# Tuning a minibinder for CsgC, swap by swap

The target was the curli assembly protein CsgC from Pusillimonas.

Target sequence: MNADTDLQVWLETQAQTRPGIIVPYVQSSHSTHLRYLLRTTVTRGGSSSRVSQGGMLEVPAGTAVPLPRLAVSQPDGQCRIELVLAEKKGSERHYEFDCASARPAAGY

Starting minibinder: HSEEDKYVIVEIDFSENLITNPENTELEVFEEDGYVYIKIIVTYKGKEIVEEYKRKYEKNGKLRFKIKL

In silico complex, binder last:
Amino acid sequence: MNADTDLQVWLETQAQTRPGIIVPYVQSSHSTHLRYLLRTTVTRGGSSSRVSQGGMLEVPAGTAVPLPRLAVSQPDGQCRIELVLAEKKGSERHYEFDCASARPAAGY
Amino acid sequence: HSEEDKYVIVEIDFSENLITNPENTELEVFEEDGYVYIKIIVTYKGKEIVEEYKRKYEKNGKLRFKIKL
């Protein structure tokens, strides 16, 4: 059963210990392999920075798996994170986040 | 003679899963089959400068690219 609602994606931050570090997580109810594309765009004044990262991700059932950490700075700018996940035979799933929506990591 | 003042530096630290990317630069990093493919696009004076690299993936490795504008 490969229903689209079986994926959960969220951002965690270590702002209390490592300000500006955001970790995206993926969790699936089924063991799966995902192709991912992670794009981070930081816009400040008249300039921007964009990083796209891609690869394959093994996601064991029920395990939250981290994606690459993002070093971001947002003193007076915008920070957006886009994530595309695709199973081998599934459609693409798209997620967009404001970096400020990252939740505190557990145990902090 | 201002060439030394016009560089873009991109650093990738695989041990920390961290990427340092400068302003006005798009960085693409893709890992597949033990290799890392890097594409760096820098916009300078209305033109794009494109550099592409292929490197062996090293779990604790660091890559640093210095692109002269």

Every structure and binding outcome described here was predicted by computer, not measured.

## 1. Leu27→Lys

Leu27, in the binder's third strand, made backbone hydrogen bonds with the target's Arg50 and Ser52 and rested against Val51. Swapping it for lysine was predicted to be damaging. The mutant had no reliable docked position, perhaps because a charged side chain sits poorly against a greasy valine.

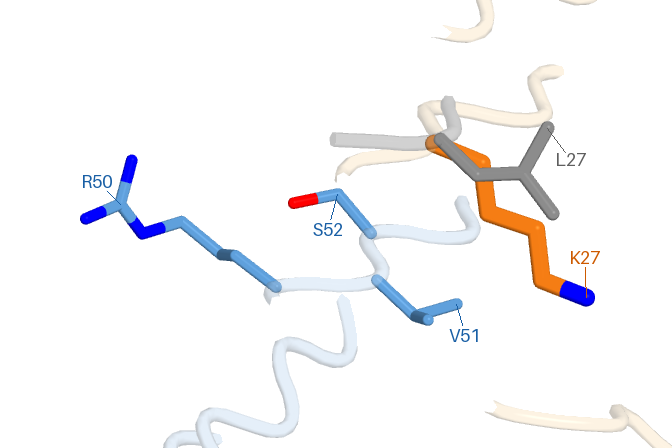
Leu27→Lys beside target Arg50, Val51 and Ser52, with the old side chain gray, the new one orange and target residues blue. Here and below, any dashes link polar atoms that lie close in one sampled model; the text goes by what most predictions agree on, which may be fewer bonds.

## 2. Asn17→Asp

In the binder's second strand, Asn17 touched target Pro68 and shared a backbone hydrogen bond with Arg69. Aspartate was predicted to be tolerated, leaving the baseline, the best design so far, unchanged. It lost the bond but kept the Pro68 contact, for which a similar shape was probably enough.

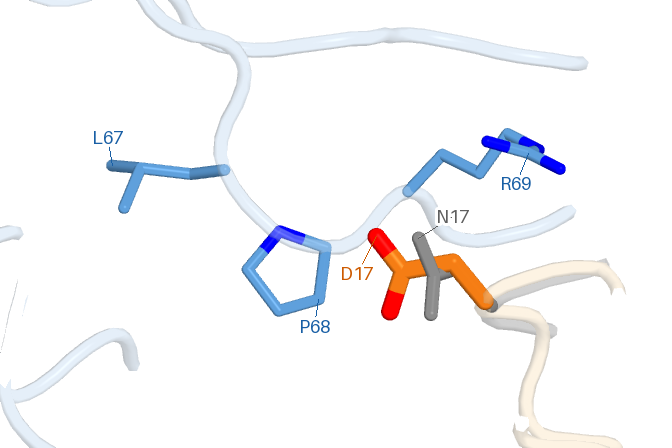
Asn17→Asp near target Leu67, Pro68 and Arg69.

## 3. Asn21→Tyr

The binder's loop residue Asn21 hydrogen-bonded to target Ser49 and the backbone of Arg50, and touched Val51. The swap to tyrosine was predicted to be advantageous, and this mutant became the baseline.

Tyr21 gave up both bonds, lay against Ser49 and Val51, and hydrogen-bonded to the backbone of target Ala71. Nearby, binder Asn24 gained contacts with target Ser47 and Ser49. A broad aromatic ring may cover this partly nonpolar patch better than a small amide.

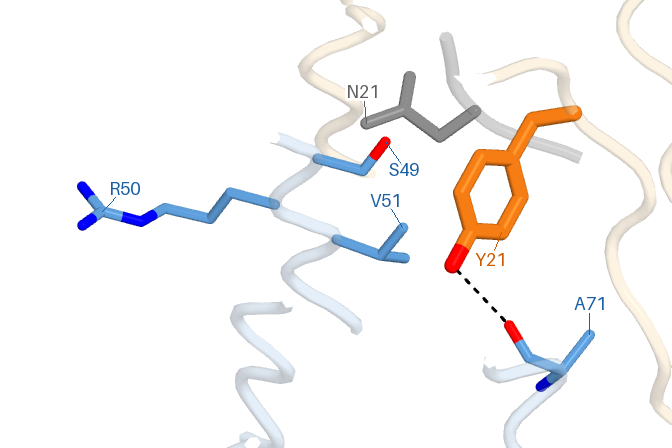
Asn21→Tyr among target Ser49, Arg50, Val51 and Ala71.

## 4. Glu23→Leu

Glu23, in the same binder loop, touched target Ser47 and hydrogen-bonded to it. Leucine here was predicted to be severely damaging. It still touched Ser47 but could not make the bond, and binder Asn24 lost a hydrogen bond to the backbone of target Ser48. The loop probably relied on glutamate's polar tip to stay seated.

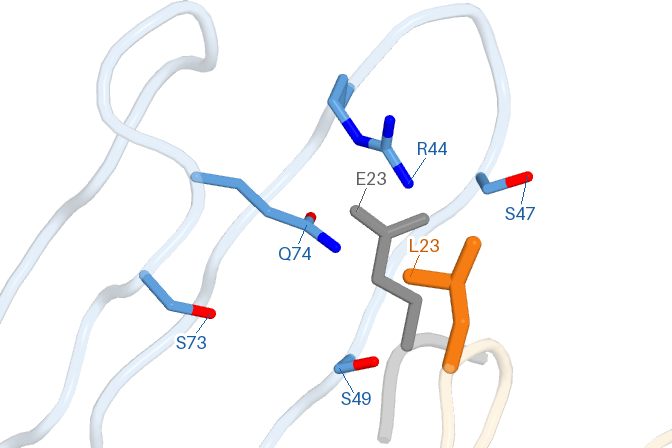
Glu23→Leu with target Arg44, Ser47 and Ser49.

## 5. Asn17→Met and Leu27→Gln

This mutant changed both Asn17, which contacted target Pro68 and Arg69, and Leu27, which lay against target Val51. Together the swaps were predicted to be damaging.

Met17 kept the Pro68 contact but lost the backbone bond to Arg69, while Gln27 retained leucine's contacts. A polar group beside Val51 may again have been unfavorable, although neither swap can be blamed separately.

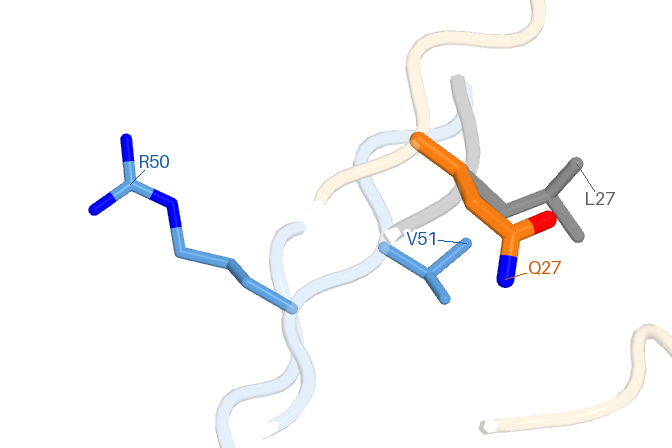
Leu27→Gln next to target Arg50 and Val51.

## 6. Thr25→Asn

Thr25, in the binder's third strand, paired its backbone with target Arg50. Asparagine was predicted to be highly damaging, and no convincing complex emerged. Threonine branches close to the backbone, which favors an extended strand. Asparagine is a poorer strand former and may have loosened the pairing.

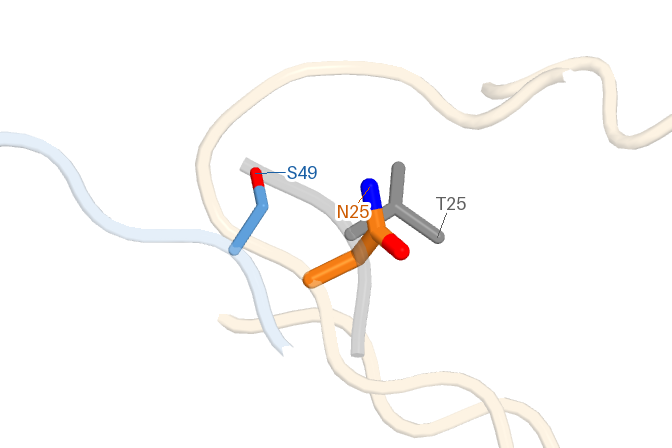
Thr25→Asn beside target Ser49.

## 7. Glu23→Tyr and Glu28→Asp

Binder Glu23 hydrogen-bonded to target Ser47, whereas Glu28, in the third strand, only grazed target Ser52. The double swap was predicted to be severely damaging. The binder could not be placed with confidence. Losing Glu23 was the likelier cause, given mutant 4, but Asp28 may have contributed.

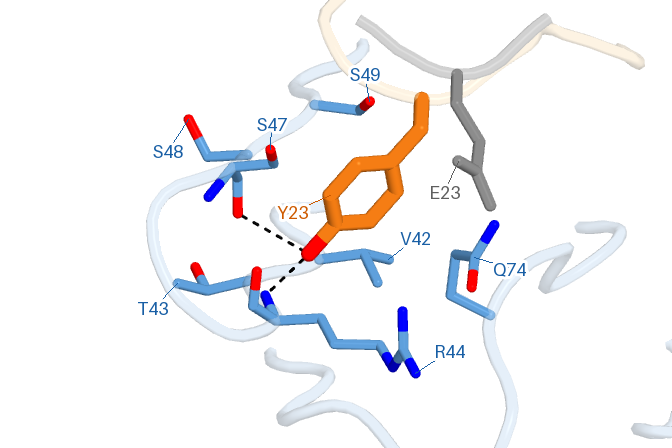
Glu23→Tyr near target Arg44, Ser47, Ser48 and Ser49.

## 8. Glu31→Lys

Farther along the third strand, Glu31 shared a backbone hydrogen bond with target Gly54. Reversing its charge was predicted to be advantageous, so Lys31 joined Tyr21 in the baseline. Lysine made the same backbone bond, and the contacts did not explain the gain.

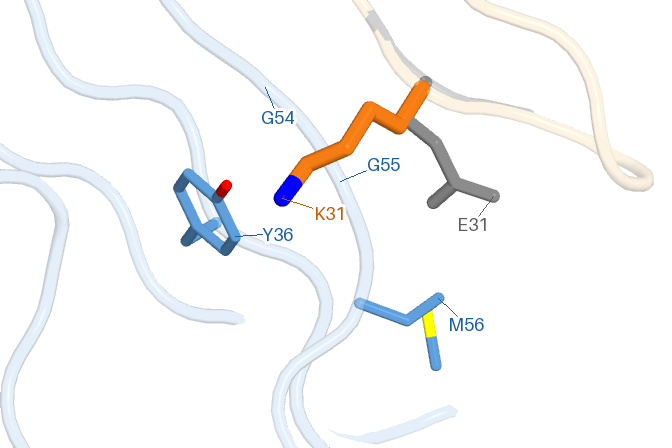
Glu31→Lys with target Tyr36, Gly54, Gly55 and Met56.

## 9. Glu23→Ala and Phe30→Tyr

In this baseline, Glu23 formed a salt bridge with target Arg44 as well as its bond to Ser47. Phe30, in the binder's third strand, covered target Leu37, Ser52 and Gly54. Changing both was predicted to be strongly damaging.

Ala23 and Tyr30 only brushed the target. Alanine's side chain can form neither a salt bridge nor a hydrogen bond, which offered a likely reason, though this mutant alone could not separate the swaps.

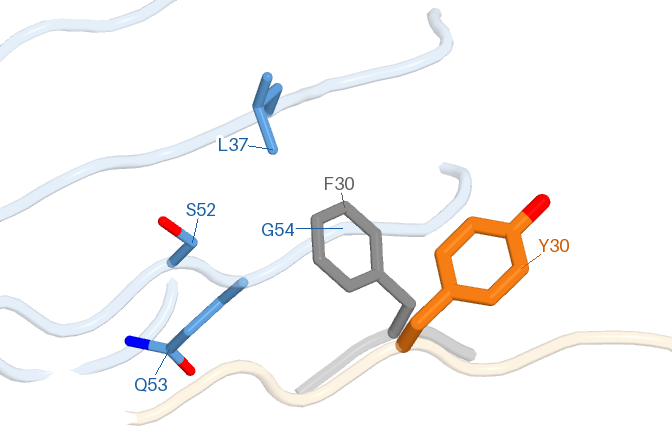
Phe30→Tyr facing target Leu37, Ser52, Gln53 and Gly54.

## 10. Tyr21→Asn

Binder Tyr21 now rested on target Ser49 and Val51, without its earlier bond to Ala71. Restoring asparagine was predicted to be severely damaging. Asn21 recovered its original hydrogen bonds, but binder Leu18 lost contact with target Arg69, and binder Asn24 lost its bond to Ser49. The ring's packing thus seemed more valuable than the amide's bonds.

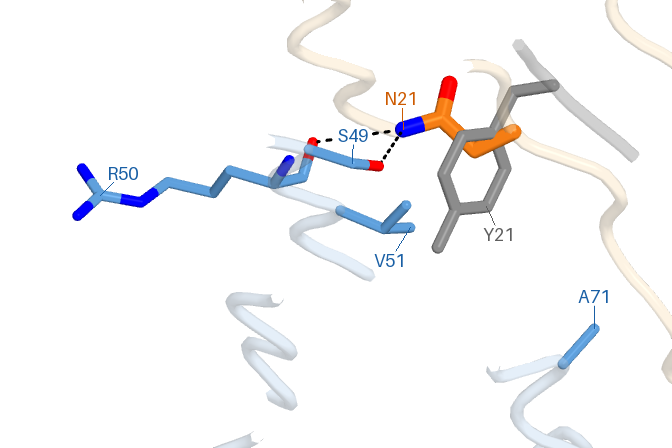
Tyr21→Asn among target Ser49, Arg50, Val51 and Ala71.

## 11. Phe30→Tyr

Phe30, lying across target Leu37, Ser52 and Gly54, was this time changed alone. Tyrosine was predicted to be tolerated, and the baseline kept phenylalanine. The new ring still met Leu37 and Gly54, so there was apparently room for a hydroxyl. This pointed to Glu23→Ala as the main problem in mutant 9.

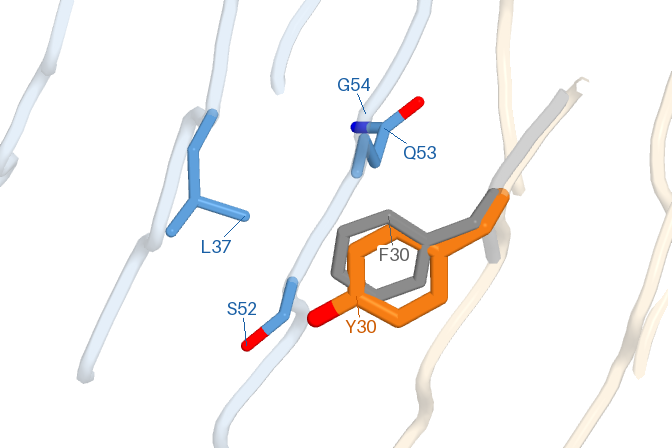
Phe30→Tyr beside target Leu37, Ser52, Gln53 and Gly54.

## 12. Glu16→Asn

From a binder loop, Glu16 formed a salt bridge with target Arg69. The swap to asparagine was predicted to be highly damaging. Asn16 bonded to Arg69 only through its own backbone, which suggests that a neutral hydrogen bond could not replace the attraction between opposite charges.

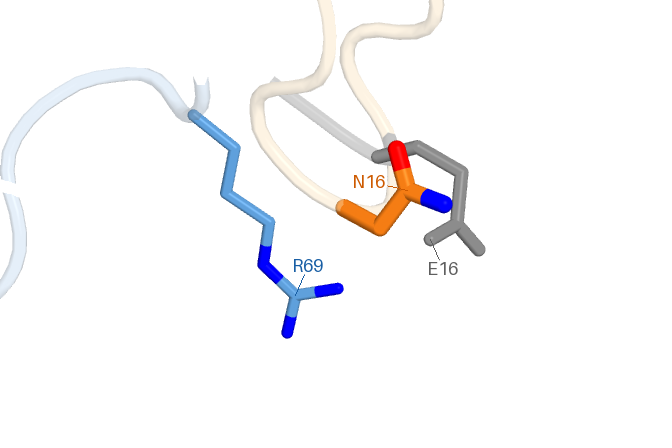
Glu16→Asn next to target Arg69.

## 13. Phe30→Ala

This swap removed the binder ring that covered target Leu37, Ser52 and Gly54. It was predicted to be severely damaging. Alanine made only faint contact with Gly54, and its lone methyl group was probably too small to shelter this surface. It may also have supported the strand less well.

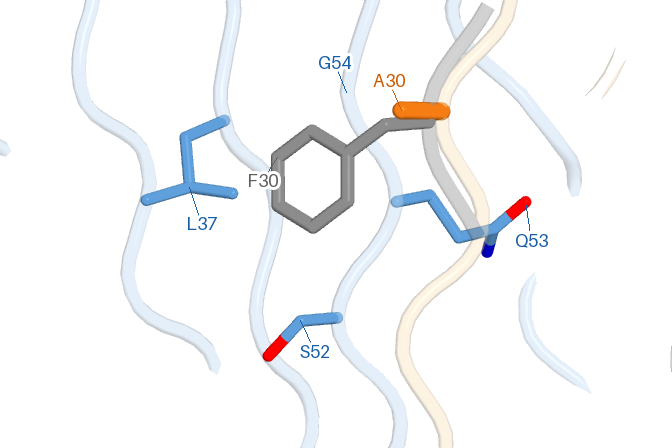
Phe30→Ala opposite target Leu37, Ser52, Gln53 and Gly54.

## 14. Asn24→Tyr

The binder's loop residue Asn24 touched target Ser47, bonded to the backbone of Ser48 through both backbone and side chain, and made a backbone bond to Ser49. Tyrosine was predicted to be strongly damaging, with no dependable bound arrangement. A bulky ring probably could not reproduce the compact amide's fit along these serines.

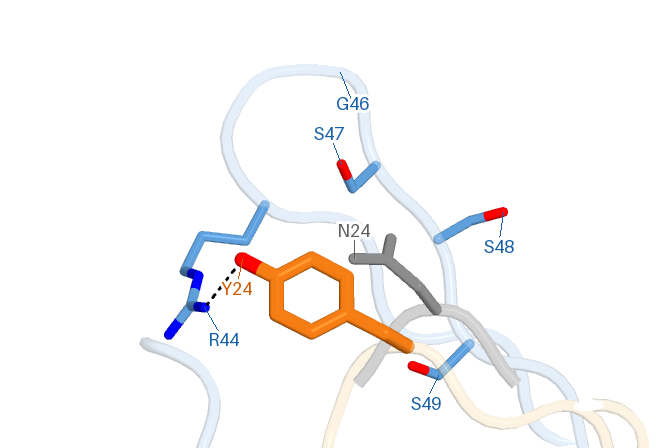
Asn24→Tyr near target Ser47, Ser48 and Ser49.

## 15. Thr25→Val and Phe30→Ile

Both swaps fell in the third strand, where Thr25 paired with target Arg50 and Phe30 covered target Leu37, Ser52 and Gly54. The combination was predicted to be advantageous, and both entered the baseline.

Val25 kept the backbone bond, while Ile30 only skimmed target Leu37, Gln53 and Gly54. Binder Tyr21 regained its bond to target Ala71, and binder Glu28 settled against Ser52. Valine and isoleucine both favor strands, so a steadier strand may have outweighed the lost ring contacts. Neither swap was tested alone.

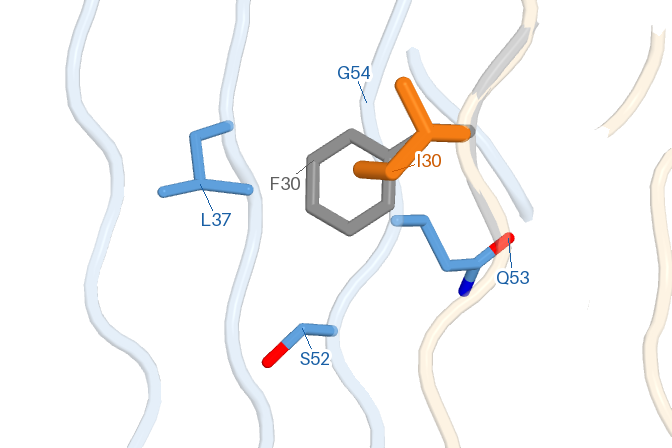
Phe30→Ile with target Leu37, Ser52, Gln53 and Gly54.

## 16. Tyr44→His

Tyr44, in the binder's fourth strand, had no lasting contact with the target. Histidine was predicted to be tolerated but was not carried forward. It also stayed clear of the target, and losing the contact between binder Glu28 and target Ser52 apparently cost little.

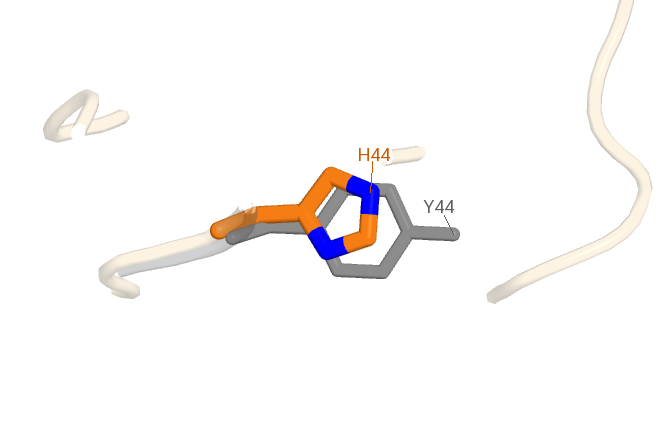
Tyr44→His, with no target residue near enough to draw.

## 17. Glu3→Asp and Lys54→Arg

Neither Glu3, in a binder loop, nor Lys54, in the fifth strand, consistently touched the target. These swaps were predicted to be tolerated, and the baseline stood. Both preserved charge and remained off the interface, which probably explained the lack of effect.

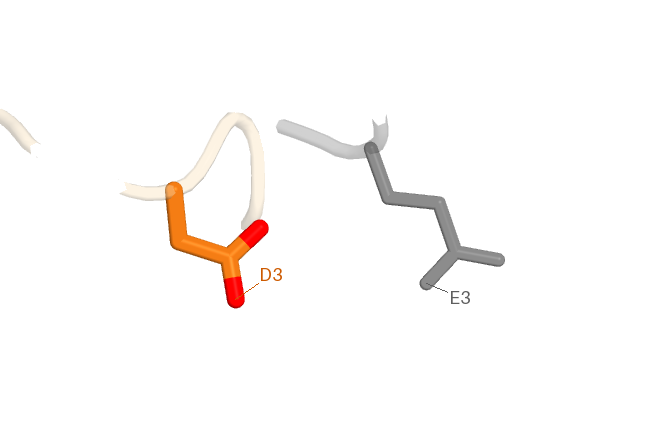
Glu3→Asp, with the old binder overlaid on the new pose and no target residue nearby.

## 18. Pro22→Gly

The backbone of binder loop residue Pro22 hydrogen-bonded to target Ser49. Glycine was predicted to be damaging. That bond survived, but neighboring Glu23 lost its bond to target Ser47. Proline restricts the backbone whereas glycine frees it, so the loop may have held its shape less well.

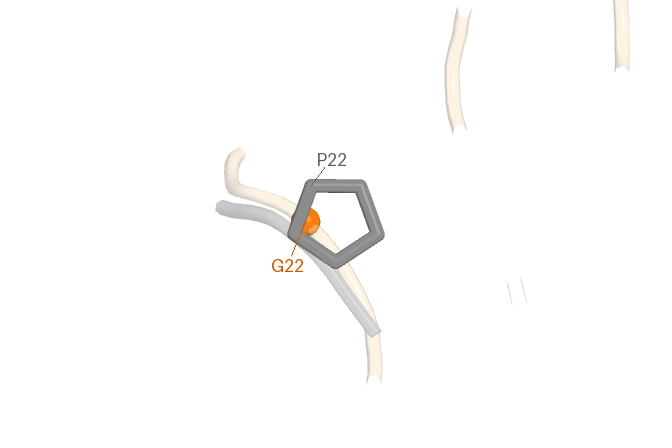
Pro22→Gly, with no target residue close enough to show.

## 19. Lys54→Arg and Gly61→Lys

Binder Lys54, in the fifth strand, and Gly61, in a loop, both lacked persistent target contacts. The pair of swaps was predicted to be tolerated and was not kept. Neither new side chain engaged the target, the likely reason that little changed.

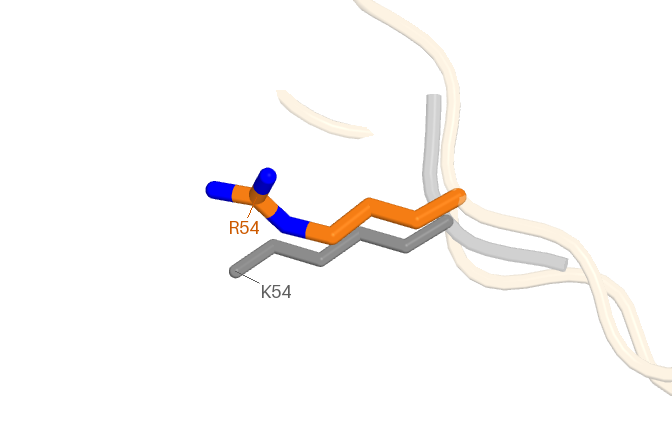
Lys54→Arg, with no target residue within drawing range.

## The resulting design

Mutant 15 was the best overall, carrying Asn21→Tyr, Thr25→Val, Phe30→Ile and Glu31→Lys. Relative to the start, this set was predicted to be strongly advantageous, and its interface was modelled with confidence.

Final sequence: HSEEDKYVIVEIDFSENLITYPENVELEVIKEDGYVYIKIIVTYKGKEIVEEYKRKYEKNGKLRFKIKL

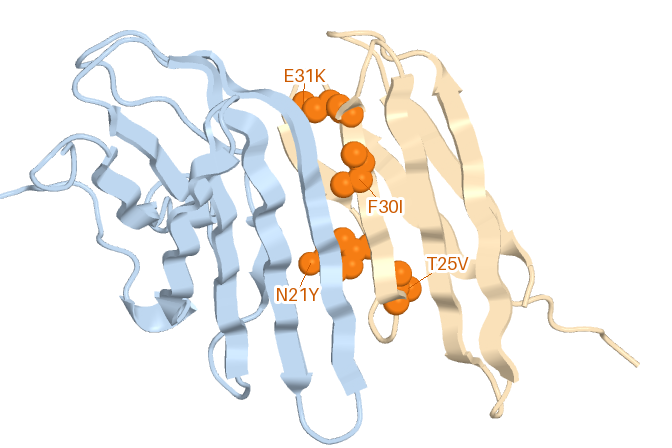
The whole complex, with the target pale blue, the binder pale orange and side chains that differ from the start as orange spheres.

## What CsgC wants from a binder

The predictions favored a binder strand that pairs with target Arg50, Ser52 and Gly54 through the backbones of positions 25, 27, 29 and 31. They preferred threonine or valine at 25, nonpolar leucine at 27 against target Val51, and, for unclear reasons, lysine over glutamate at 31. Position 30 accepted phenylalanine, tyrosine or, alongside Val25, isoleucine.

In the preceding binder loop, they favored tyrosine at 21 over target Ser49 and Val51, rigid proline at 22, glutamate at 23 bonding to target Ser47, and compact asparagine at 24 against the backbone of target Ser48. Binder position 16 called for a negative charge, which in the final model met both Arg18 and Arg69 of the target.

Swaps away from the interface made little predicted difference. The changes to avoid were removing the acid at 16 or 23, shrinking 21 to asparagine or 30 to alanine, loosening 22, crowding 24, weakening the strand at 25, and putting a polar or charged side chain at 27.